The target was a cysteine dioxygenase from the Intrasporangiaceae. The modelled site for an 84-residue minibinder comprised the enzyme's N-terminal loop, a largely hydrophobic helical surface with charged edges, and two neighbouring strands.

Target sequence: MTLARPASAIPGVSSFTPVQLLRVARLFAADPELPDLLPARVEDPSGRRWHQLAETPHLQLWLIEWPPGAGTGFHDHGGSRGAITVVRGSLTERQVVHGDLHARVLTEGEGRAFGANHLHDVRNDSEEAALSVHAYSPRLDQMTHYDVVDGALVLSGVEQRGEGW

Starting binder sequence: MKVILSIPASHFGIDFRENPARDYRFLSKIVSVALGGKASFEIEFTSENRALITLNGISLEDVFDFIDTLGITDKQFLEWLVPQ

Modelled complex:
């Protein structure tokens, strides 16, 4: 039997949109049992602790704790769309726009959705630990890392899924 | 219309037998967002480690949008659709 279906308004889309990812992240961020999922100790070089809340090819969700001063450095998401929501504390997101650094602070309940080409740095610039939920679609397979040299982004490394996350 | 899907736990990367109450809350959040308010839903976990998801008051177009969002292929939809 052949399944016939009407044409989709967005042909070829088979995953969550950035707006949907932000909504999922916010719903998870409101769950009071979420902090209980973090492991007691993590051996991450950045000092972060994390717990994977879900993973399918089409949706990946992370719970991440950020000790003071922890950060990602500038990176992209390998073509995945994403969202971040702060559960506790604050995080500073930075982007390079036309050679200039732009920063914004996200506090409890605040979040950002972003598209497939988003490139940013996320760090905890405060003196208290921060907690956040991160959503991606499709699942995160690769992140390219960059340094900022004279206002320009310079590739500094590539991180593949399975190499620590 | 009413649609019932029996979806294996592996599709969500979850084993419902370990912490079904938490998994119900988490899956409900995901399904709610994928439906975008287009239908009401119910979720029940089966003894075969599947999520039985009932969608009430949904159009055929919205069913296809829902399964597309969750990454359910047409083949899987036909296999997982529970006859009414």
């Amino acid at each position: 039997m052949t399944l016939a279906r009407p044409a989709s308004a967005i042909p070829g889309v088979s995953s969550f949109t950035p707006v949907q990812l932000l909504r999922v992240a916010r719903l998870f961020a409101a769950d009071p049992e979420l902090p209980d999922l973090l492991p007691a100790r993590v051996e991450d070089p950045s000092g972060r602790r994390w717990h994977q809340l879900a993973e399918t090819p089409h949706l990946q969700l992370w719970l991440i704790e950020w000790p003071p001063g922890a950060g990602t450095g500038f990176h992209d998401h390998g073509g995945s769309r994403g969202a971040i929501t702060v559960v506790r504390g604050s995080l500073t997101e930075r982007q390079v726009v036309h050679g200039d650094l732009h920063a914004r602070v996200l506090t409890e309940g605040e979040g950002r959705a972003f598209g497939a080409n988003h490139l940013h740095d996320v760090r905890n610039d405060s003196e208290e630990a921060a907690l956040s939920v991160h959503a991606y679609s499709p699942r995160l397979d690769q992140m390219t890392h960059y340094d900022v040299v004279d206002g320009a982004l310079v590739l500094s490394g590539v991180e593949q899924r399975g190499e620590g996350w | 219309m009413k649609v019932i899907l029996s979806i294996p736990a592996s599709h969500f990367g979850i084993d419902f037998r370990e912490n079904p109450a938490r998994d119900y809350r988490f899956l409900s959040k995901i399904v709610s967002v994928a439906l975008g308010g287009k239908a009401s839903f119910e979720i029940e976990f089966t003894s075969e480690n599947r999520a039985l998801i009932t969608l009430n008051g949904i159009s055929l177009e919205d069913v296809f949008d829902f399964i597309d969002t969750l990454g359910i292929t047409d083949k899987q939809f036909l296999e997982w659709l529970v006859p009414q």

All structures and effects on binding described here came from computation rather than experiment. Each mutant was built on and compared with the baseline, the best design up to that point. Residues belong to the binder unless attributed to the target.

## Mutant 1

With Gly36Glu/Leu78Gln in place, predicted binding rose. Loop residue Glu36 hydrogen-bonded to target Gln20, where glycine had made no stable contact. In helix 3, Gln78 replaced packing against target Leu3 with a hydrogen bond to its backbone and lay against target Thr2, while Leu81 gained contact with both. Either substitution could have helped, and both entered the baseline.

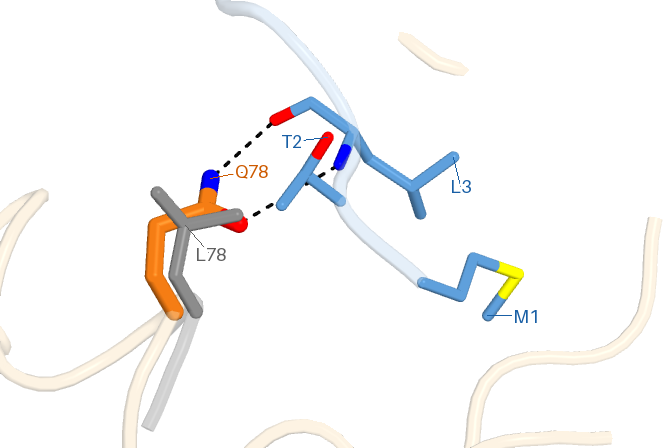
Leu78Gln beside target Met1, Thr2 and Leu3, with the old side chain gray, the new one orange and target residues blue. These views use one predicted model apiece and draw its polar contacts as dashes; the description keeps to bonds found in a majority of the models.

## Mutant 2

The predicted effect of Phe26Lys/Val33Ser on binding was strongly negative. In helix 1, Phe26 had covered target Phe28, Leu37 and Leu53, and Val33 had nestled among target Phe16, Gln20, Arg23 and Val24. The mutant could not be placed reliably, plausibly because charged or hydroxyl groups suited these nonpolar surfaces poorly.

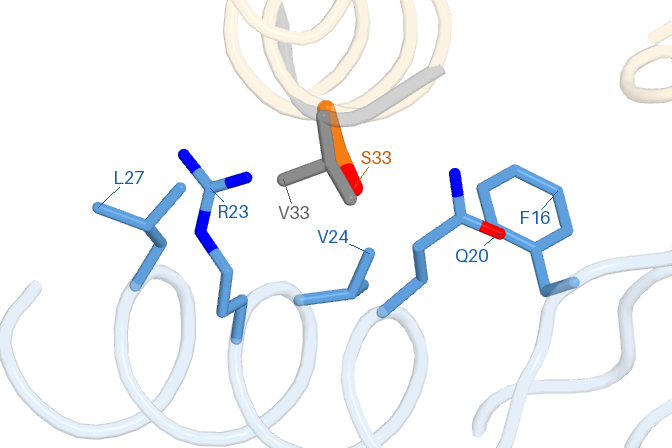
Val33Ser superimposed on the baseline pose, near target Phe16 and Val24.

## Mutant 3

For His11Phe/Gln84Asp, the interface was predicted to bind better. Whereas His11 had only grazed the target, Phe11 rested against target Thr56 and Pro57, and the backbones of Thr69 and Leu70 gained hydrogen bonds to target His58 and Thr56, respectively. The terminal residue 84 contributed little contact in either form, making the aromatic loop residue the likelier cause. Both substitutions were carried forward.

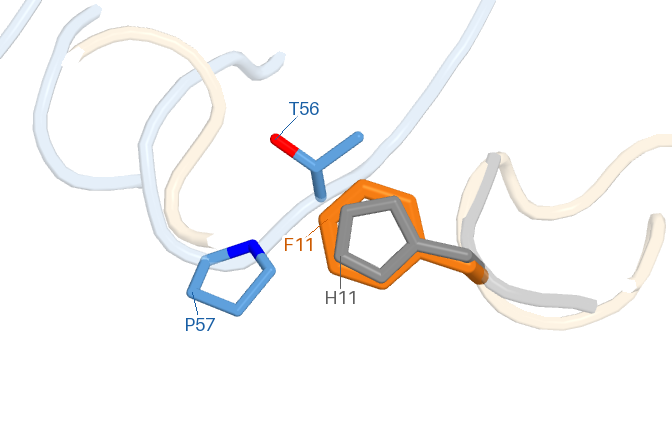
His11Phe beside target Thr56 and Pro57.

## Mutant 4

Modelled binding after Ala34Phe/Phe64Gln was greatly reduced. In helix 2, Gln64 lost the ring's packing against target Ala4, Arg5 and Pro6. In helix 1, Phe34 lost alanine's contact with target Phe16, perhaps being too bulky to fit. The baseline was retained.

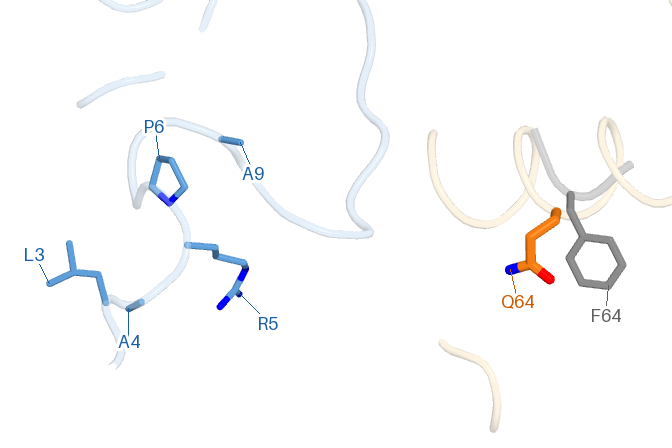
Phe64Gln near target Ala4, Arg5 and Pro6.

## Mutant 5

With Ile14Met/Phe26His in place, computed binding rose, and both substitutions joined the baseline. Met14, like isoleucine, only brushed target Leu53 and Ala54, while His26 kept only target Phe28 from a broader set of contacts. Neither side chain explained the gain directly, but new hydrogen bonds may have contributed: one linked the backbones of Gly13 and target Glu55, another Glu61 and target Ser8.

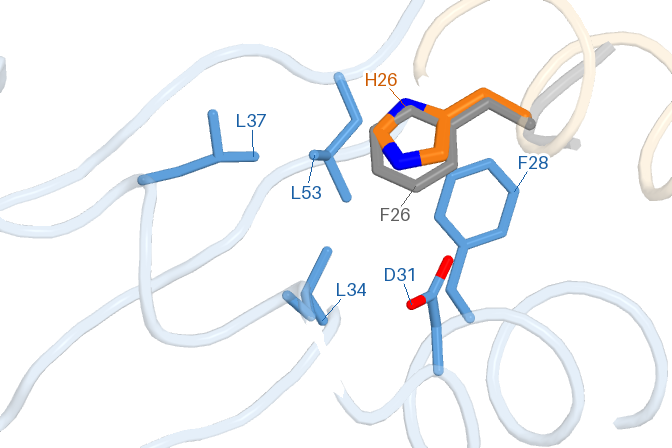
Phe26His near target Phe28, Asp31, Leu34 and Leu37.

## Mutant 6

The modelled effect of Arg25Tyr/Phe64Ile on binding was negative, and the pair was dropped. Uncharged Tyr25 lost the helix 1 salt bridges to target Asp31 and Glu33, and the Lys29 bridge also disappeared. Ile64 reached only target Arg5, so both charge pairing and packing probably suffered.

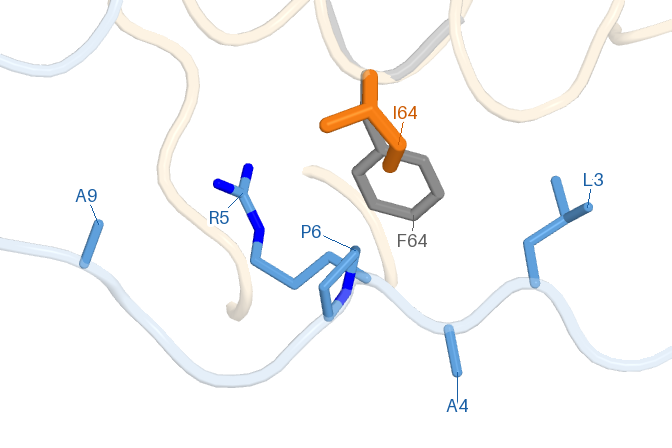
Phe64Ile near target Ala4, Arg5 and Pro6.

## Mutant 7

Phe12Met/Val82Ala was predicted to bind much like the baseline and was not adopted. Met12 preserved packing against target Thr56 and a backbone hydrogen bond to target Glu55, neither of which evidently needed a ring. Residue 82 stayed at the fringe, near target Met1.

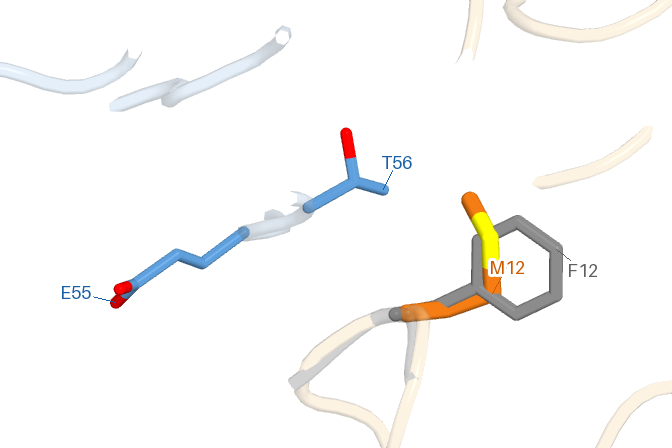
Phe12Met beside target Glu55 and Thr56.

## Mutant 8

Computed binding after His26Tyr/Thr69Met was essentially unchanged, so the baseline stood. Tyr26 added contact with target Leu53, and Met69 in helix 2 extended from target Phe16 to Ser14 and Ser15. Lost hydrogen bonds to target His58 and Ser8 may have offset this extra packing.

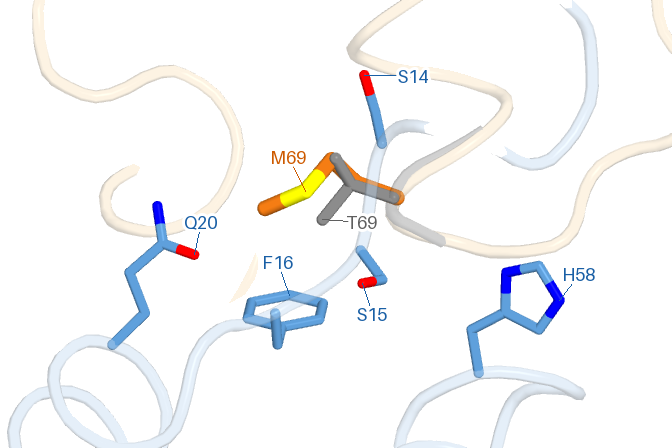
Thr69Met near target Ser14, Ser15, Phe16 and His58.

## Mutant 9

With Phe11Thr/Gln78Trp in place, predicted binding fell, and neither was kept. The smaller Thr11 no longer covered target Thr56 and Pro57. Trp78 still touched target Thr2 but lacked glutamine's hydrogen bond to the target Leu3 backbone. Either loss could have contributed.

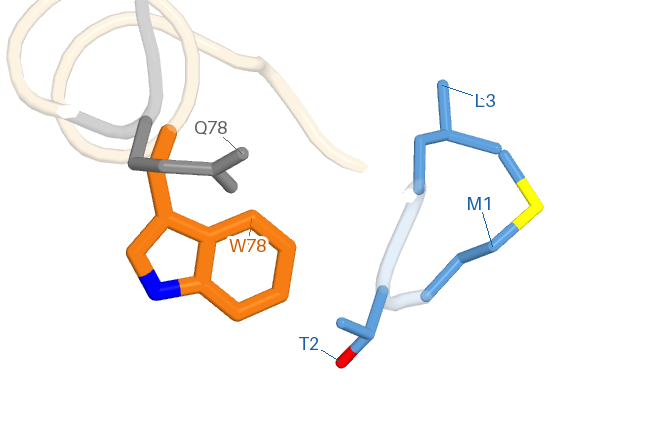
Gln78Trp beside target Met1, Thr2 and Leu3.

## Mutant 10

The predicted effect of Phe64Tyr/Thr69Gln on binding was roughly neutral. Tyr64 preserved aromatic packing and added hydrogen bonds to the target backbone at Leu3 and Arg5. Gln69 stayed against target Phe16 and bonded to target Gln20. These bonds may merely have replaced bonds to water, and the baseline remained.

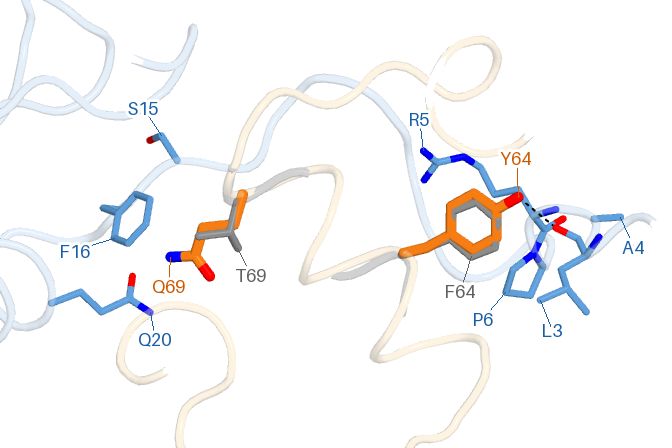
Phe64Tyr/Thr69Gln near target Leu3, Arg5, Phe16 and Gln20.

## Mutant 11

For Ala34Val/Asp74Glu, the modelled interface bound about as well as the baseline, which was retained. Val34 still met target Phe16, although Val33 no longer did. In helix 3, Glu74 conserved the negative charge and the salt bridge to target Arg5, consistent with tolerance of modest enlargement at both positions.

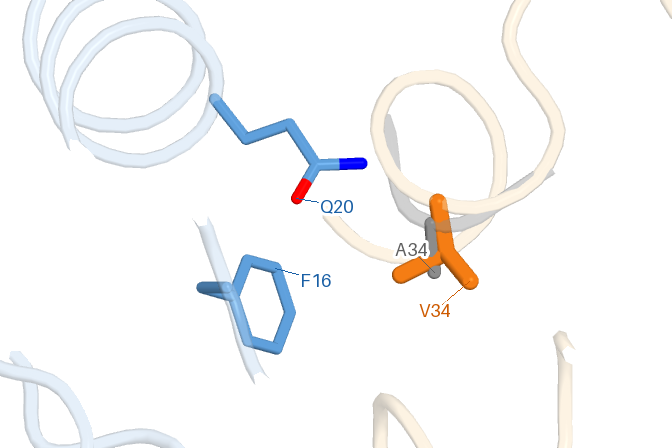
Ala34Val beside target Phe16 and Gln20.

## Mutant 12

Predicted binding after Lys29Met/Leu60Tyr was little changed, and the pair was set aside. Met29 lay against target Leu27 and Phe28, as lysine had, but could not form its salt bridge to target Asp31. Tyr60 in helix 2 kept leucine's packing and added a possibly compensating hydrogen bond to the target Ala4 backbone.

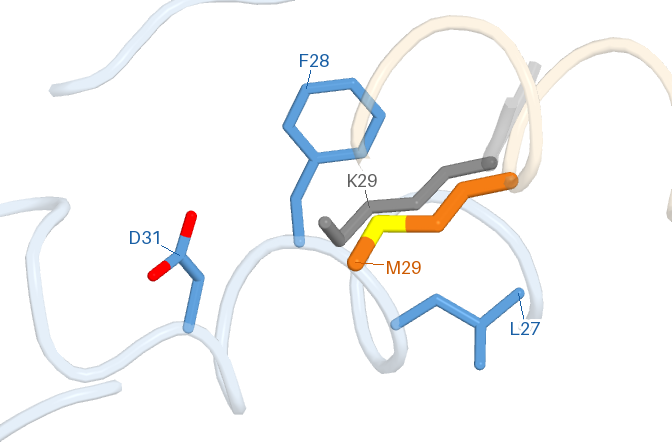
Lys29Met beside target Leu27, Phe28 and Asp31.

## Mutant 13

With Val33Asp/Glu61Val in place, computed binding fell sharply, and no dependable complex emerged. Placing a carboxylate where valine had met target Phe16 and Val24 was probably costly, and Val61 lacked a polar side chain to bond with target Ser8. Both were discarded.

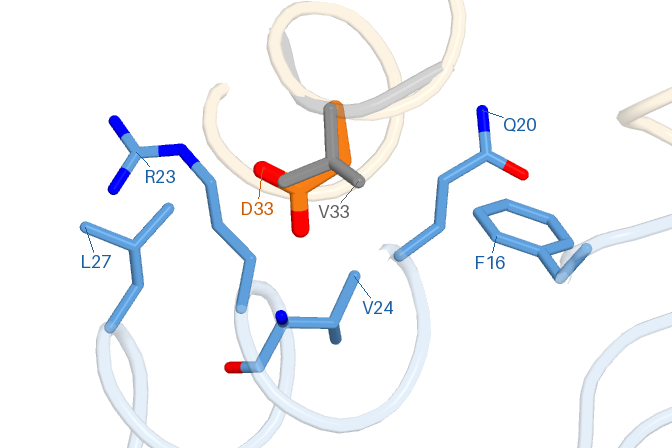
Val33Asp superimposed on the baseline pose, near target Phe16 and Val24.

## Mutant 14

The computed effect of Met14Gln/Leu60Trp on binding was negative, leaving the baseline in place. Gln14 remained peripheral, and Trp60 touched target Leu3 and Pro6 as leucine had. The cause may have been indirect, since backbone hydrogen bonds from Phe12 to target Glu55 and from Leu70 to target Thr56 disappeared.

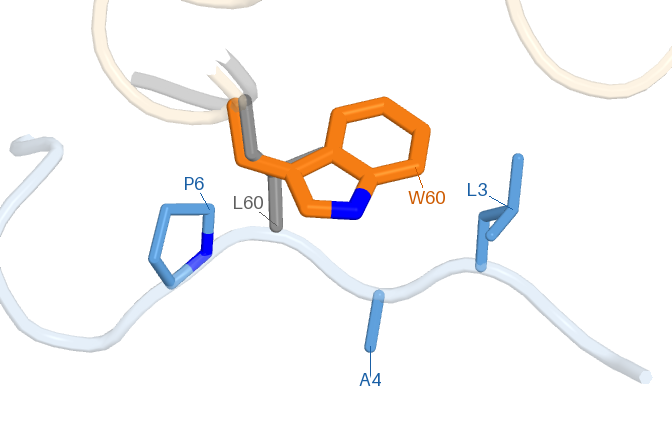
Leu60Trp beside target Leu3, Ala4 and Pro6.

## Mutant 15

Phe12Leu/Glu36His was expected to bind about the same and was not carried forward. Leu12 kept the backbone pairing with target Glu55 but left target Thr56. His36 lost the hydrogen bond to target Gln20, which instead bonded to the Val33 backbone, possibly compensating.

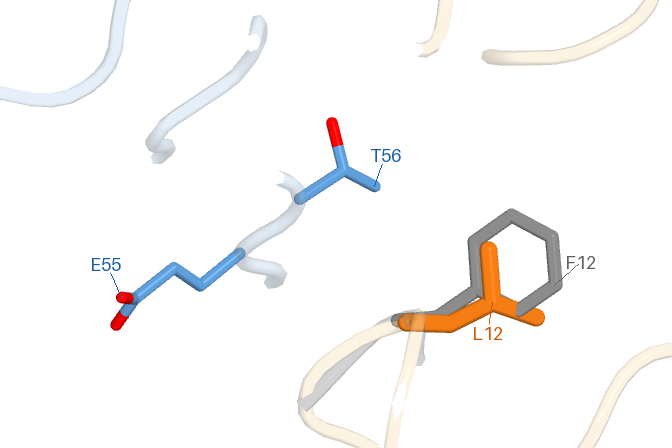
Phe12Leu beside target Glu55 and Thr56.

## Mutant 16

Modelled binding after Val33Tyr/Asp84Phe was greatly reduced, and the binder's placement became uncertain. Because Asp84 had made no stable contact, the likelier explanation was that tyrosine overfilled the space valine had occupied beside target Phe16 and Val24. The baseline stood.

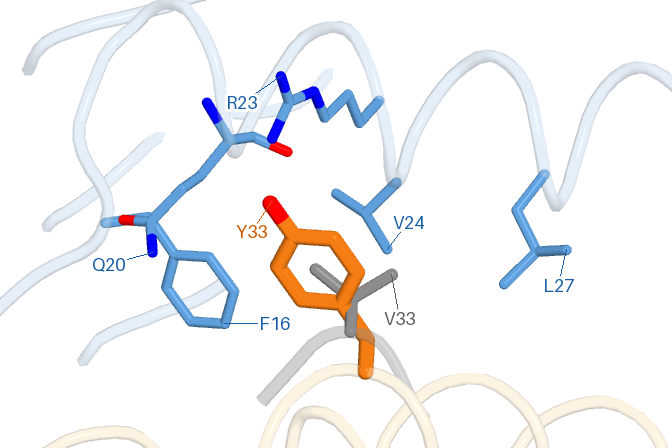
Val33Tyr near target Phe16, Gln20, Arg23 and Val24.

## Mutant 17

With Phe64Tyr/Gln78Lys in place, predicted binding stayed about level, and neither was adopted. Tyr64 again added hydrogen bonds to the target backbone, whereas Lys78 disengaged from target Thr2 and Leu3. The two effects may have cancelled, or both may have been small.

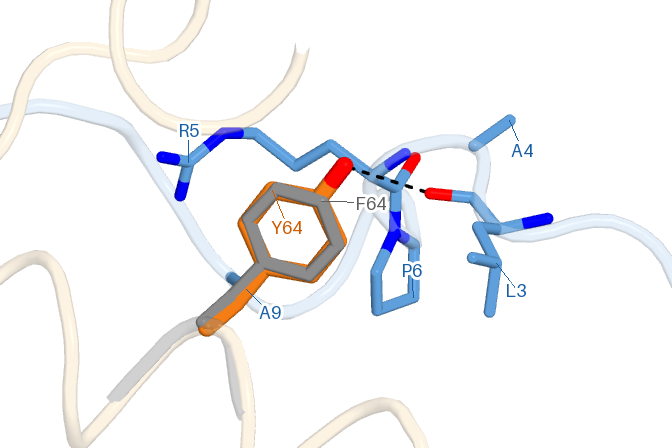
Phe64Tyr near target Leu3, Ala4, Arg5 and Pro6.

## Mutant 18

The predicted effect of His26Glu/Thr69Pro on binding was strongly negative. Glu26 and Pro69 still touched target Phe28 and Phe16, respectively, but residue 69 lost its backbone bond to target His58, and Phe11 left target Thr56 and Pro57. Proline may have distorted helix 2, or target Asp31 may have repelled the glutamate. Neither was kept.

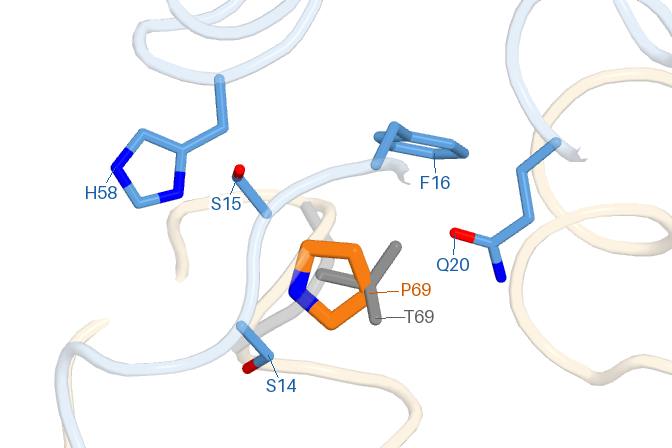
Thr69Pro near target Phe16 and His58.

## Preferences of the site

Mutant 5, carrying His11Phe/Ile14Met/Phe26His/Gly36Glu/Leu78Gln/Gln84Asp, was best overall, with predicted binding far above that of the starting design.

Final binder sequence: MKVILSIPASFFGMDFRENPARDYRHLSKIVSVALEGKASFEIEFTSENRALITLNGISLEDVFDFIDTLGITDKQFQEWLVPD

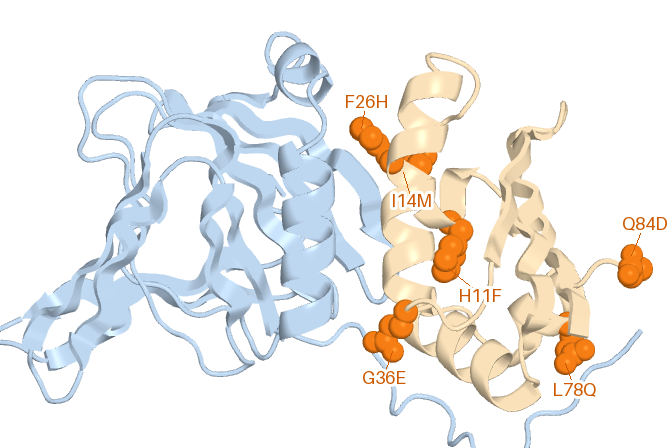
The final complex, with the target pale blue, the binder pale orange and side chains differing from the start as orange spheres.

Because substitutions came in pairs, individual preferences remained inferences. On helix 1, the predictions favored compact hydrophobic residues against target Phe16, namely valine at 33 and alanine or valine at 34. They also favored a ring at 26 over target Phe28, and Arg25 opposite target Asp31 and Glu33.

Along the target's N-terminal loop, the favored designs had phenylalanine or tyrosine at 64, leucine or tyrosine at 60, and an acidic residue at 74 facing target Arg5. At the target's strands, they combined Phe11 with backbone hydrogen bonds from residues 12 and 13 to target Glu55, while tolerating several hydrophobic side chains at 12.

The predictions argued against polar or bulky residues at 33, phenylalanine at 34, lysine or glutamate at 26, proline at 69, and removal of the ring at 11 or 64. Additional hydrogen bonds did not reliably improve predicted binding.